Interface mutations in a minibinder against ribosomal protein bS18-alanine N-acetyltransferase

The target is the [ribosomal protein bS18]-alanine N-acetyltransferase from Sphingomonadales.

Target sequence: MTKEIEIVEADARDIEEVMTVMNLAFDPRNGEAWTAAQCAGALSLPGSVLFLARSGRRALGFALARSVADEAELLLIAVRPDSQRSGAGKTLVGKIVSSYASKAIKKIHLEVRTDNPALAFYGRLGFVQSGLRRNYYRRSDGQFTDAATLSLEIV

Starting binder: MKDEVLALIRELRDLVESLDGRPDDRRDAWRFRSIIQFIEHAYEAGRFEDAAPYVEALVGLLEPRGQDFPRYRELASRLLRAIERVASR

The two are predicted to dock like this:
């Protein structure tokens, strides 16, 4: 009864709650935040899943992923800044992985800037770098940053 | 007479296919090809209510891209507007 974080599978009716977390978690200057229309569009894709992390009635985070054939991609994951020590991100990724394992998905990928502090988080969860694209993202100051592809084997 | 939507879809597909033969870009081809196929199939079936959201998903994936993908972002934006014009007729 003392569970701190509850993960629920969500759908298009939950997009406003997702956007609340999105707007708190992403700096709009970096262009990483998605619009409600973009989230709804991705959720409409075959093989997509959306999970919300909550504590009581408060949304702590979300994760949106999709699959094609036997592989998946984590499209977005965000946790409210004031809840990032809560384990919500780890729990969301674990739920995504277990959901796809039951569907014979063999691998999940994500793309992340190499200067993103989340690299350490993904590493602790078992993701390993499987690709690198140099000068892939344009920063707001006109400089470029590399993109890493990280991958996790499922079963 | 050429269908503007199909021409834009063809341009996007050509860009994706140019990536498929390069090892460092294989993941990008995987990321985009299926969405472009969904857009085309929905559009050809007259299901504009499905095609436009799929373009939105593609834009979301392209939005953080840097200089290497400015043409993808421009084409996807034009495609969304073109589909909306057809849907409003």
């Amino acid at each position: 009864m003392t569970k701190e974080i509850e993960i629920v599978e969500a759908d298009a009716r939950d997009i406003e709650e997702v956007m609340t977390v999105m707007n708190l978690a992403f700096d709009p200057r970096n262009g990483e935040a998605w619009t409600a229309a973009q989230c709804a569009g991705a959720l409409s894709l075959p093989g997509s899943v959306l999970f919300l992390a909550r504590s009581g009635r408060r949304a702590l985070g979300f994760a949106l992923a999709r699959s094609v054939a036997d592989e998946a991609e984590l499209l977005l994951i965000a946790v409210r800044p004031d809840s990032q020590r809560s384990g919500a991100g780890k729990t969301l990724v674990g739920k995504i992985v277990s959901s796809y394992a039951s569907k014979a998905i063999k691998k999940i990928h994500l793309e992340v800037r190499t200067d993103n502090p989340a690299l350490a988080f993904y590493g602790r969860l078992g993701f390993v770098q499987s690709g690198l694209r140099r000068n892939y993202y344009r920063r707001s100051d006109g400089q470029f940053t590399d993109a890493a592809t990280l991958s996790l084997e499922i079963v | 007479m050429k269908d503007e939507v199909l021409a834009l879809i063809r341009e996007l597909r050509d860009l994706v296919e140019s990536l498929d033969g390069r090892p460092d870009d294989r993941r990008d081809a995987w990321r985009f090809r299926s969405i472009i196929q969904f857009i085309e199939h929905a559009y050809e079936a007259g299901r504009f209510e499905d095609a436009a959201p799929y373009v939105e998903a593609l834009v979301g994936l392209l939005e953080p891209r840097g200089q290497d993908f400015p043409r993808y972002r421009e084409l996807a934006s034009r495609l969304l507007r073109a589909i909306e014009r057809v849907a409003s007729r």

Every structure here, and every verdict on whether binding rises, falls or holds, comes from computation rather than measurement.

1. The first design changes the binder's serine 34 to asparagine, phenylalanine 38 to leucine, alanine 57 to methionine and arginine 65 to glutamine. In that order, the old residues touch target Arg66 and Val68; Leu45 and Pro46; Gly41, Ala42 and Leu45; and Tyr136. Computed binding goes down sharply. No reliable complex emerges, so the cause cannot be located, and the starting binder remains the parent.

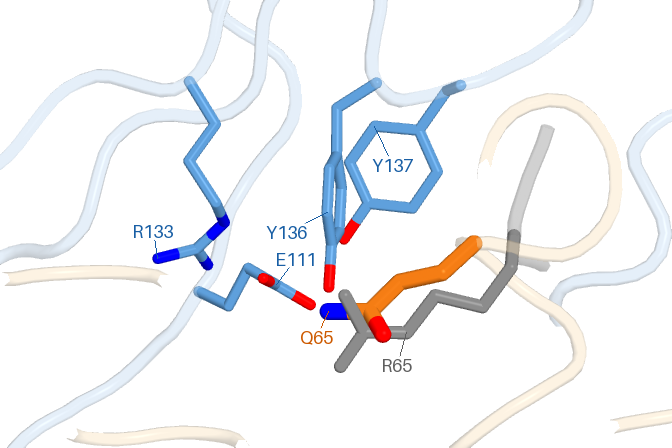
Arginine 65 to glutamine, overlaid on the parent's pose near target Arg133 and Tyr136, with the old side chain gray, the new one orange and target residues blue. Each close-up shows one of several predicted models, with close polar atoms joined by dashes; some don't hold up in repeat predictions, and the text doesn't count them.

2. Binder alanine 57, lying against target Gly41, Ala42 and Leu45, goes to asparagine, and glycine 60, whose backbone hydrogen-bonds to target Trp34, goes to leucine. The pair is predicted to be severely damaging. The binder's placement becomes uncertain, perhaps because larger side chains crowd a close approach between helices.

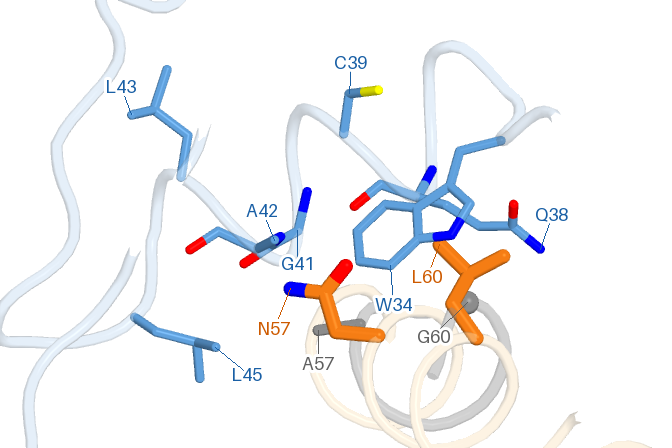
Alanine 57 to asparagine and glycine 60 to leucine, overlaid on the parent's pose by target Trp34, Gly41 and Leu45.

3. The sole mutation is arginine 65 to lysine, at a binder loop position that rests on target Tyr136, near the like charge of target Arg133. This design outperforms the parent in silico and replaces it. Lysine keeps the packing and adds a hydrogen bond to Tyr136. Its charge is no longer close to Arg133, so reduced repulsion probably contributes.

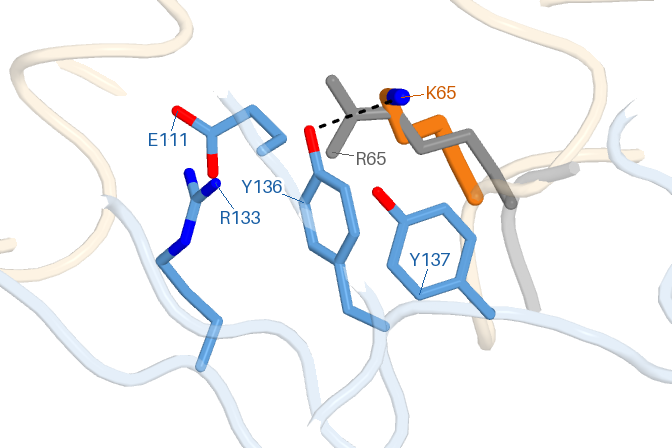
Arginine 65 to lysine, with target Glu111, Arg133 and Tyr136.

4. Binder arginine 27, which engages target Glu71 and His109, goes to tryptophan. With it come phenylalanine 38 to methionine, against target Leu45 and Pro46; proline 64 to lysine, against target Tyr137 and Arg138; and phenylalanine 69 to tyrosine, at a position without a steady partner. The result is far inferior by the score and has no dependable pose. Losing the arginine's salt bridge is one possible cause.

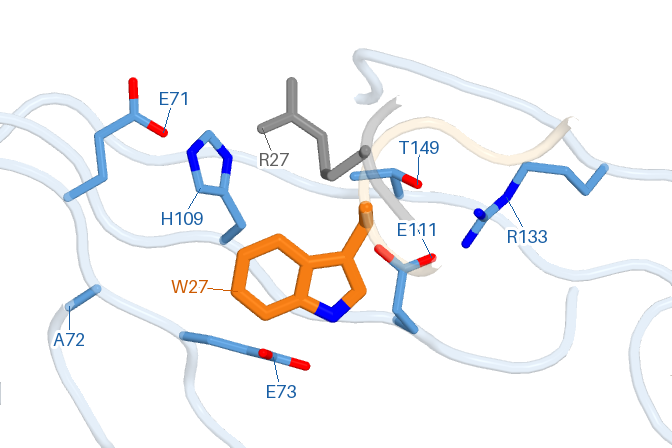
Arginine 27 to tryptophan, overlaid on the parent's pose near target Glu71, Glu73 and His109.

5. Two binder residues that only graze the target change: aspartate 25 to tyrosine, near target Arg133, and glutamate 63 to glutamine, near target Gln38. The combination is predicted to be advantageous and is carried forward. Binder Tyr25 packs against target Arg133 and Tyr136, while binder Gln63 makes a backbone hydrogen bond to target Arg138. The ring plausibly adds buried surface, although the two contributions cannot be separated.

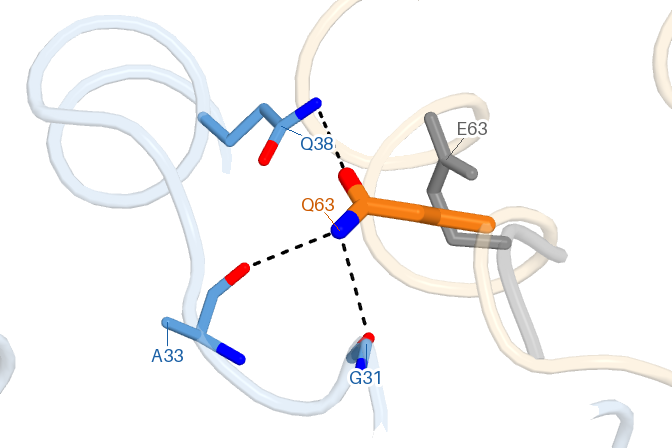
Glutamate 63 to glutamine, with target Gly31, Ala33 and Gln38.

6. This design takes binder arginine 27 to threonine, phenylalanine 38 to aspartate, glutamate 56 to aspartate and alanine 57 to asparagine. The originals contact, respectively, target Glu71 and His109; Pro46; Ala37; and Gly41, Ala42 and Leu45. The set is expected to hurt greatly, and no binding mode can be trusted. Polar groups at positions 38 and 57 may be poor partners for a largely nonpolar patch.

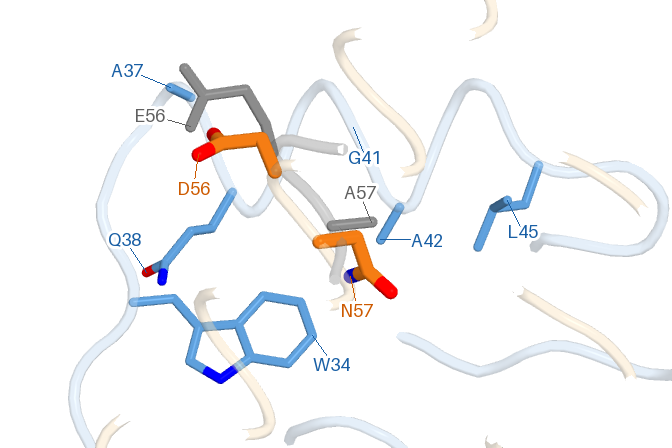
Alanine 57 to asparagine and glutamate 56 to aspartate, with target Ala37, Gly41 and Leu45.

7. Binder tyrosine 54, packed on target Ser44, Leu45 and Pro46, goes to histidine, and proline 64, beside target Tyr137 and Arg138, goes to methionine. Both together are predicted to be tolerated, with no clear gain, and the parent stays. Histidine hydrogen-bonds to Ser44 and still covers Leu45, while methionine extends to target Gly31 and Glu32. A lost backbone bond between binder Gln67 and target Asn135 may offset these additions.

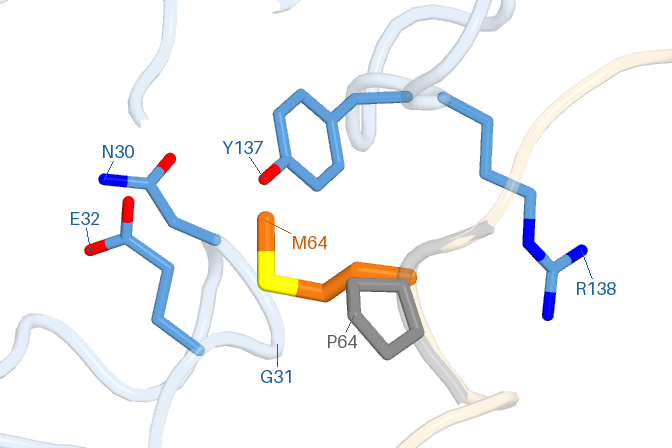
Proline 64 to methionine, with target Gly31, Glu32 and Tyr137.

8. The mutations are tyrosine 25 to phenylalanine and aspartate 28 to serine. Both binder residues touch target Arg133 and Tyr136, the aspartate forming a salt bridge with the arginine. The design underperforms badly in silico. Phenylalanine retains only Tyr136, and serine hydrogen-bonds to both partners but offers no charge. The weakened hold on Arg133 is the likely explanation.

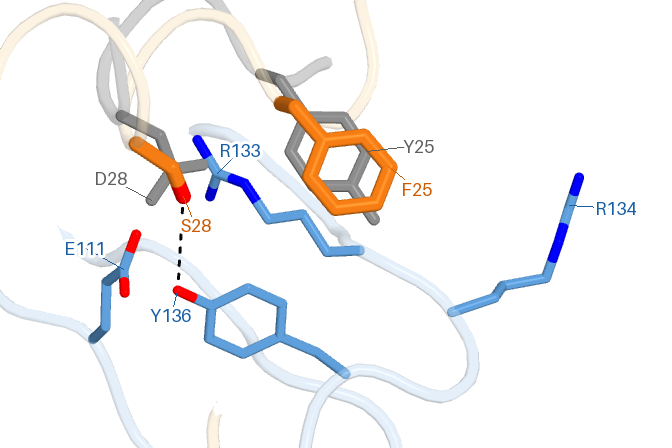
Tyrosine 25 to phenylalanine and aspartate 28 to serine, with target Arg133 and Tyr136.

9. Binder tryptophan 30, on target Val68 and Glu71, goes to arginine, and arginine 31, salt-bridged to target Glu73 and Glu111, goes to glutamine. Also changed are leucine 61 to histidine, against target Trp34, and arginine 73 to tyrosine, against target Arg138. Computed binding goes up, making this the new parent. Binder Arg30 keeps Val68, Gln31 hydrogen-bonds to the backbone and side chain of target Arg66, and His61 meets target Leu75. Binder Tyr73 has no steady contact, but a like-charge pairing is gone. Binder Arg27 now pairs with target Glu73, which may compensate for the lost salt bridges.

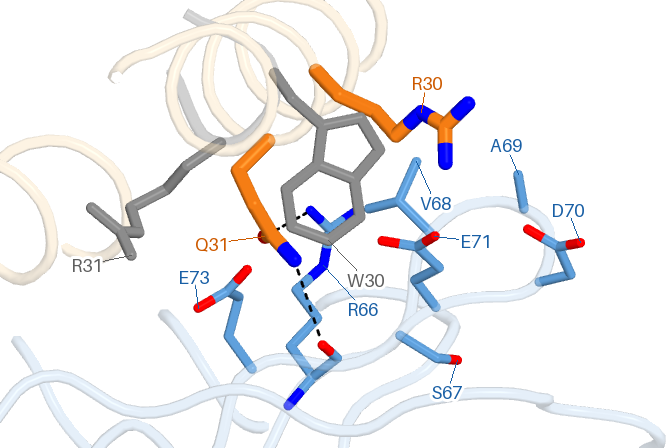
Arginine 31 to glutamine and tryptophan 30 to arginine, with target Arg66, Val68 and Glu73.

10. Four binder positions change: glutamine 31 to phenylalanine, isoleucine 36 to valine, alanine 57 to glycine and glycine 66 to glutamine. Gln31 bonds to target Arg66, Ile36 has no regular partner, Ala57 sits on target Gly41, Ala42 and Leu45, and Gly66 shares a backbone bond with target Tyr136. Computed binding falls steeply, leaving no credible pose. Phenylalanine cannot supply glutamine's hydrogen bonds and glycine tends to weaken a helix, but neither effect is isolated.

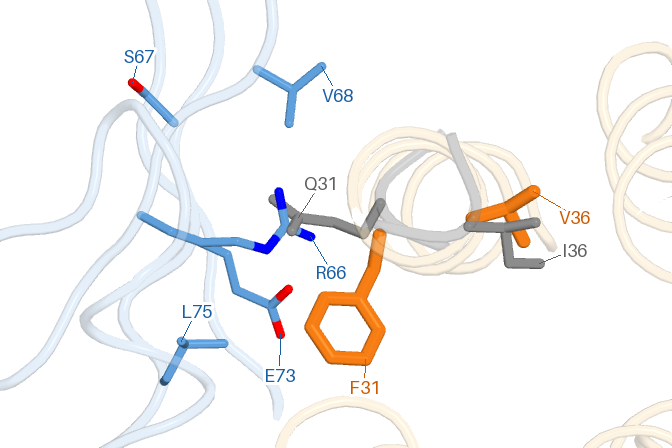
Glutamine 31 to phenylalanine and isoleucine 36 to valine, with target Arg66, Val68 and Glu73.

11. Binder arginine 27, now bridging target Glu73 and Glu111, goes to lysine. It is joined by tyrosine 54 to phenylalanine, on target Ser44 and Leu45; glutamate 56 to lysine, on target Ala37; and phenylalanine 69 to methionine, on target Tyr136. The design is predicted to be highly damaging, and its docking is unresolved. Charge alone may not replace arginine's broad, flat end group, though the other mutations could equally be responsible.

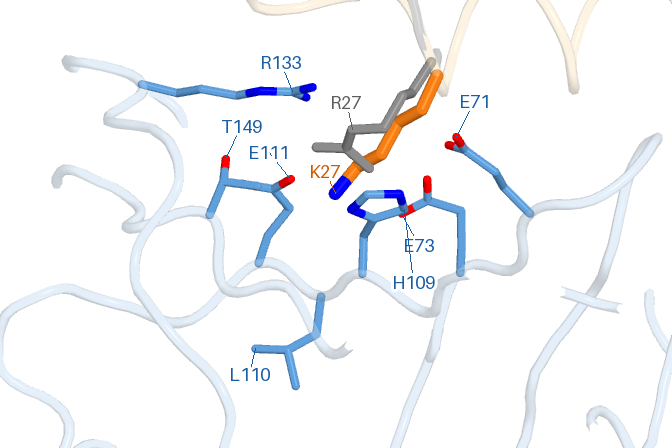
Arginine 27 to lysine, overlaid on the parent's pose near target Glu73, His109 and Glu111.

12. Here the binder takes arginine 30 to glutamine, phenylalanine 38 to lysine, tyrosine 54 to tryptophan and glutamate 56 to arginine. The parent residues pack, in order, on target Val68; Leu45 and Pro46; Ser44 and Leu45; and Ala37. This design is inferior by the score. The new side chains keep much the same neighbors, so the contacts explain little. Binder Ala57 does lose target Leu45, and lysine probably covers that nonpolar patch less well than a ring.

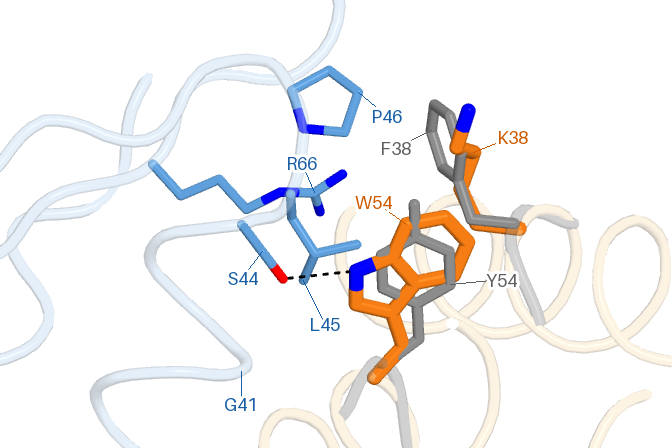
Phenylalanine 38 to lysine and tyrosine 54 to tryptophan, with target Ser44, Leu45 and Pro46.

13. Binder proline 64, backbone-bonded to target Arg138, goes to methionine, and glutamine 67, which brushes target Asn135 and Phe144, goes to asparagine. The pair is expected to help, and this design becomes the parent. Methionine packs on target Trp34 and Leu76, asparagine hydrogen-bonds to the backbone of target Asn135 and Tyr136, and binder Lys65 gains a salt bridge with target Glu111. The same methionine lay elsewhere in design 7 without a net gain, so any benefit from it seems to depend on its surroundings.

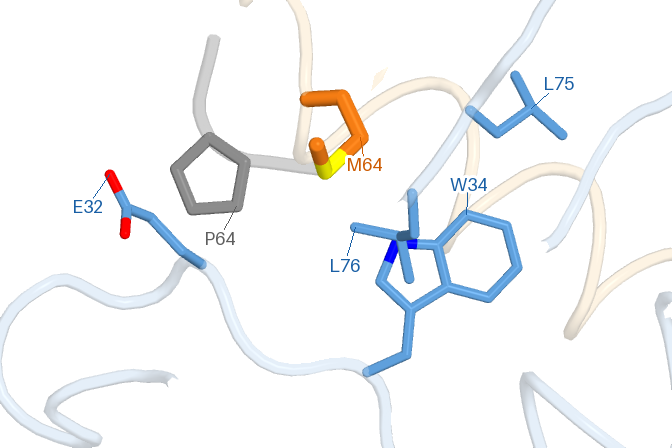
Proline 64 to methionine, with the parent overlaid on the new pose by target Trp34 and Leu76.

14. The binder mutations are glutamine 31 to glutamate, alanine 57 to valine, histidine 61 to tyrosine and glutamine 63 to serine. The old residues engage, respectively, target Arg66; Gly41 and Leu45; Leu75; and Ala33 and Gln38. The design underperforms by a wide margin in silico. Glutamate forms a salt bridge with Arg66, valine touches more of the target and tyrosine keeps Leu75. However, the hydrogen bonds of both glutamines disappear, which may outweigh those gains.

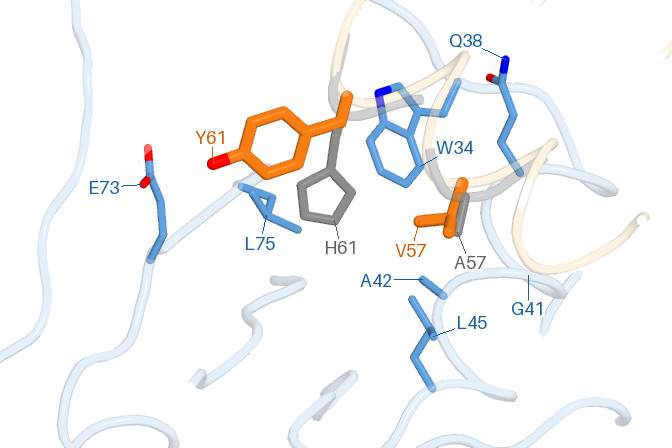
Alanine 57 to valine and histidine 61 to tyrosine, with target Trp34, Leu45 and Leu75.

15. Binder tyrosine 25, on target Arg133, goes to histidine; arginine 27, against target Glu73, His109 and Thr149, to tyrosine; glutamine 31, bonded to target Arg66, to tyrosine; and glutamate 56, on target Ala37, to leucine. Computed binding goes down. Histidine scarcely reaches Arg133, and binder Tyr27 keeps the packing without the salt bridge. Binder Tyr31 shifts toward target Val68, Ala72 and Glu73, and the leucine adds target Gln38. The extra packing apparently fails to repay the interactions given up.

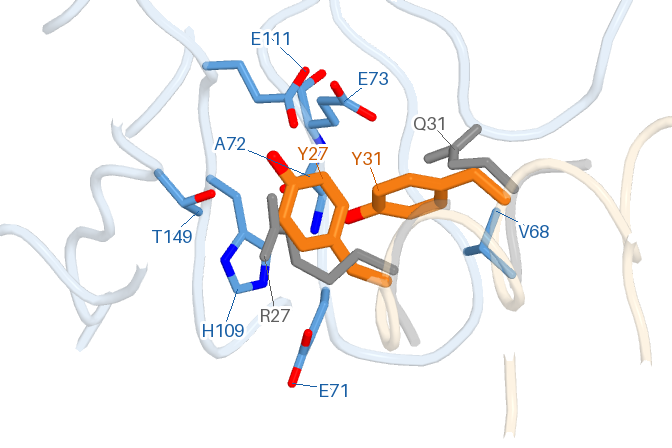
Glutamine 31 to tyrosine and arginine 27 to tyrosine, with target Val68, Glu73 and His109.

16. Tyrosine 54 to histidine is tested alone, where the binder meets target Ser44 and Leu45. Computed binding is essentially unchanged, and the parent is kept. Histidine preserves both contacts and adds a hydrogen bond to Ser44, suggesting that either polar ring fits here.

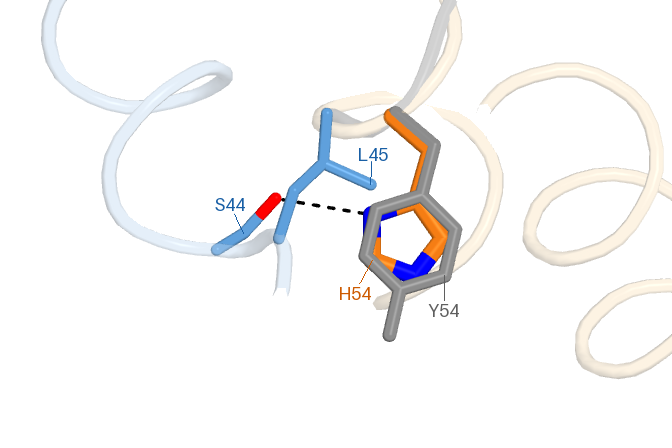
Tyrosine 54 to histidine, with target Ser44 and Leu45.

17. This design changes binder arginine 27 to glutamine, glutamate 56 to threonine, methionine 64 to tyrosine and glycine 66 to leucine. The originals touch, in order, target Glu73, His109 and Thr149; Ala37; Trp34 and Leu76; and Tyr136. The set is expected to hurt severely, and the model finds no convincing complex. The missing charge at position 27 or a strained loop at position 66 could be the cause.

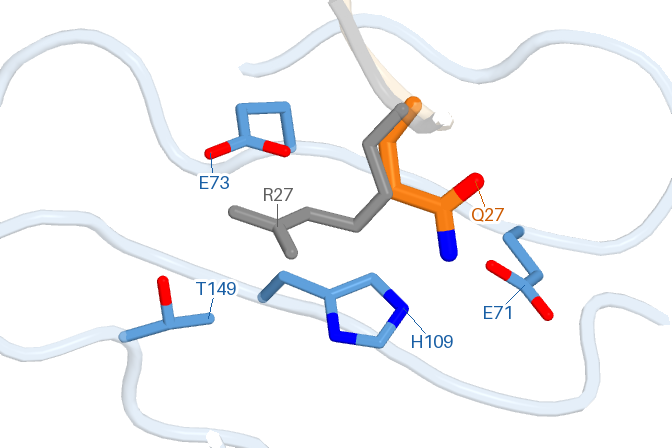
Arginine 27 to glutamine, overlaid on the parent's pose near target Glu73, His109 and Thr149.

Design 13 is the best overall. It combines the mutations of designs 3, 5, 9 and 13, far outperforms the starting binder in silico and has a confidently predicted interface.

Final binder: MKDEVLALIRELRDLVESLDGRPDYRRDARQFRSIIQFIEHAYEAGRFEDAAPYVEALVGHLQMKGNDFPRYYELASRLLRAIERVASR

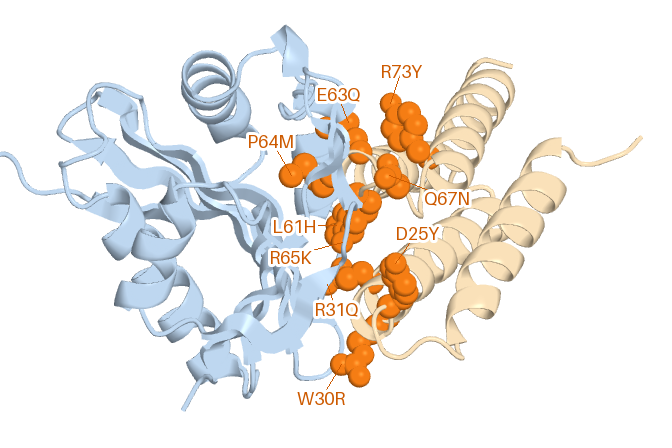
The final complex, with the target pale blue, the binder pale orange and side chains that differ from the start as orange spheres.

The predictions favor a binder that matches three regions of this target. Along the target strands, they favor binder Arg27 for its salt bridge to target Glu73, Arg30 near target Asp70 and Glu71, and neutral hydrogen bonding from Gln31 and Ser34 to target Arg66. On the nonpolar surface around target Leu45, they favor binder Phe38, a compact Ala57 and tyrosine or histidine at position 54, with binder Met64 reaching target Trp34 and Leu76 farther along. Around target Arg133 and Tyr136, they favor the ring of binder Tyr25, the negative charge of Asp28, lysine over arginine at position 65, and backbone bonding through Gly66 and Asn67.

The predictions argue against removing the salt bridges of binder Arg27 and Asp28, putting charge on the Leu45 patch, or trading the hydrogen bonds of binder Gln31 for bulk. Every design that replaces binder Arg27, Phe38, Glu56, Ala57 or Gly66 scores below its parent. Each carries other mutations too, so these positions call for caution without being proven essential.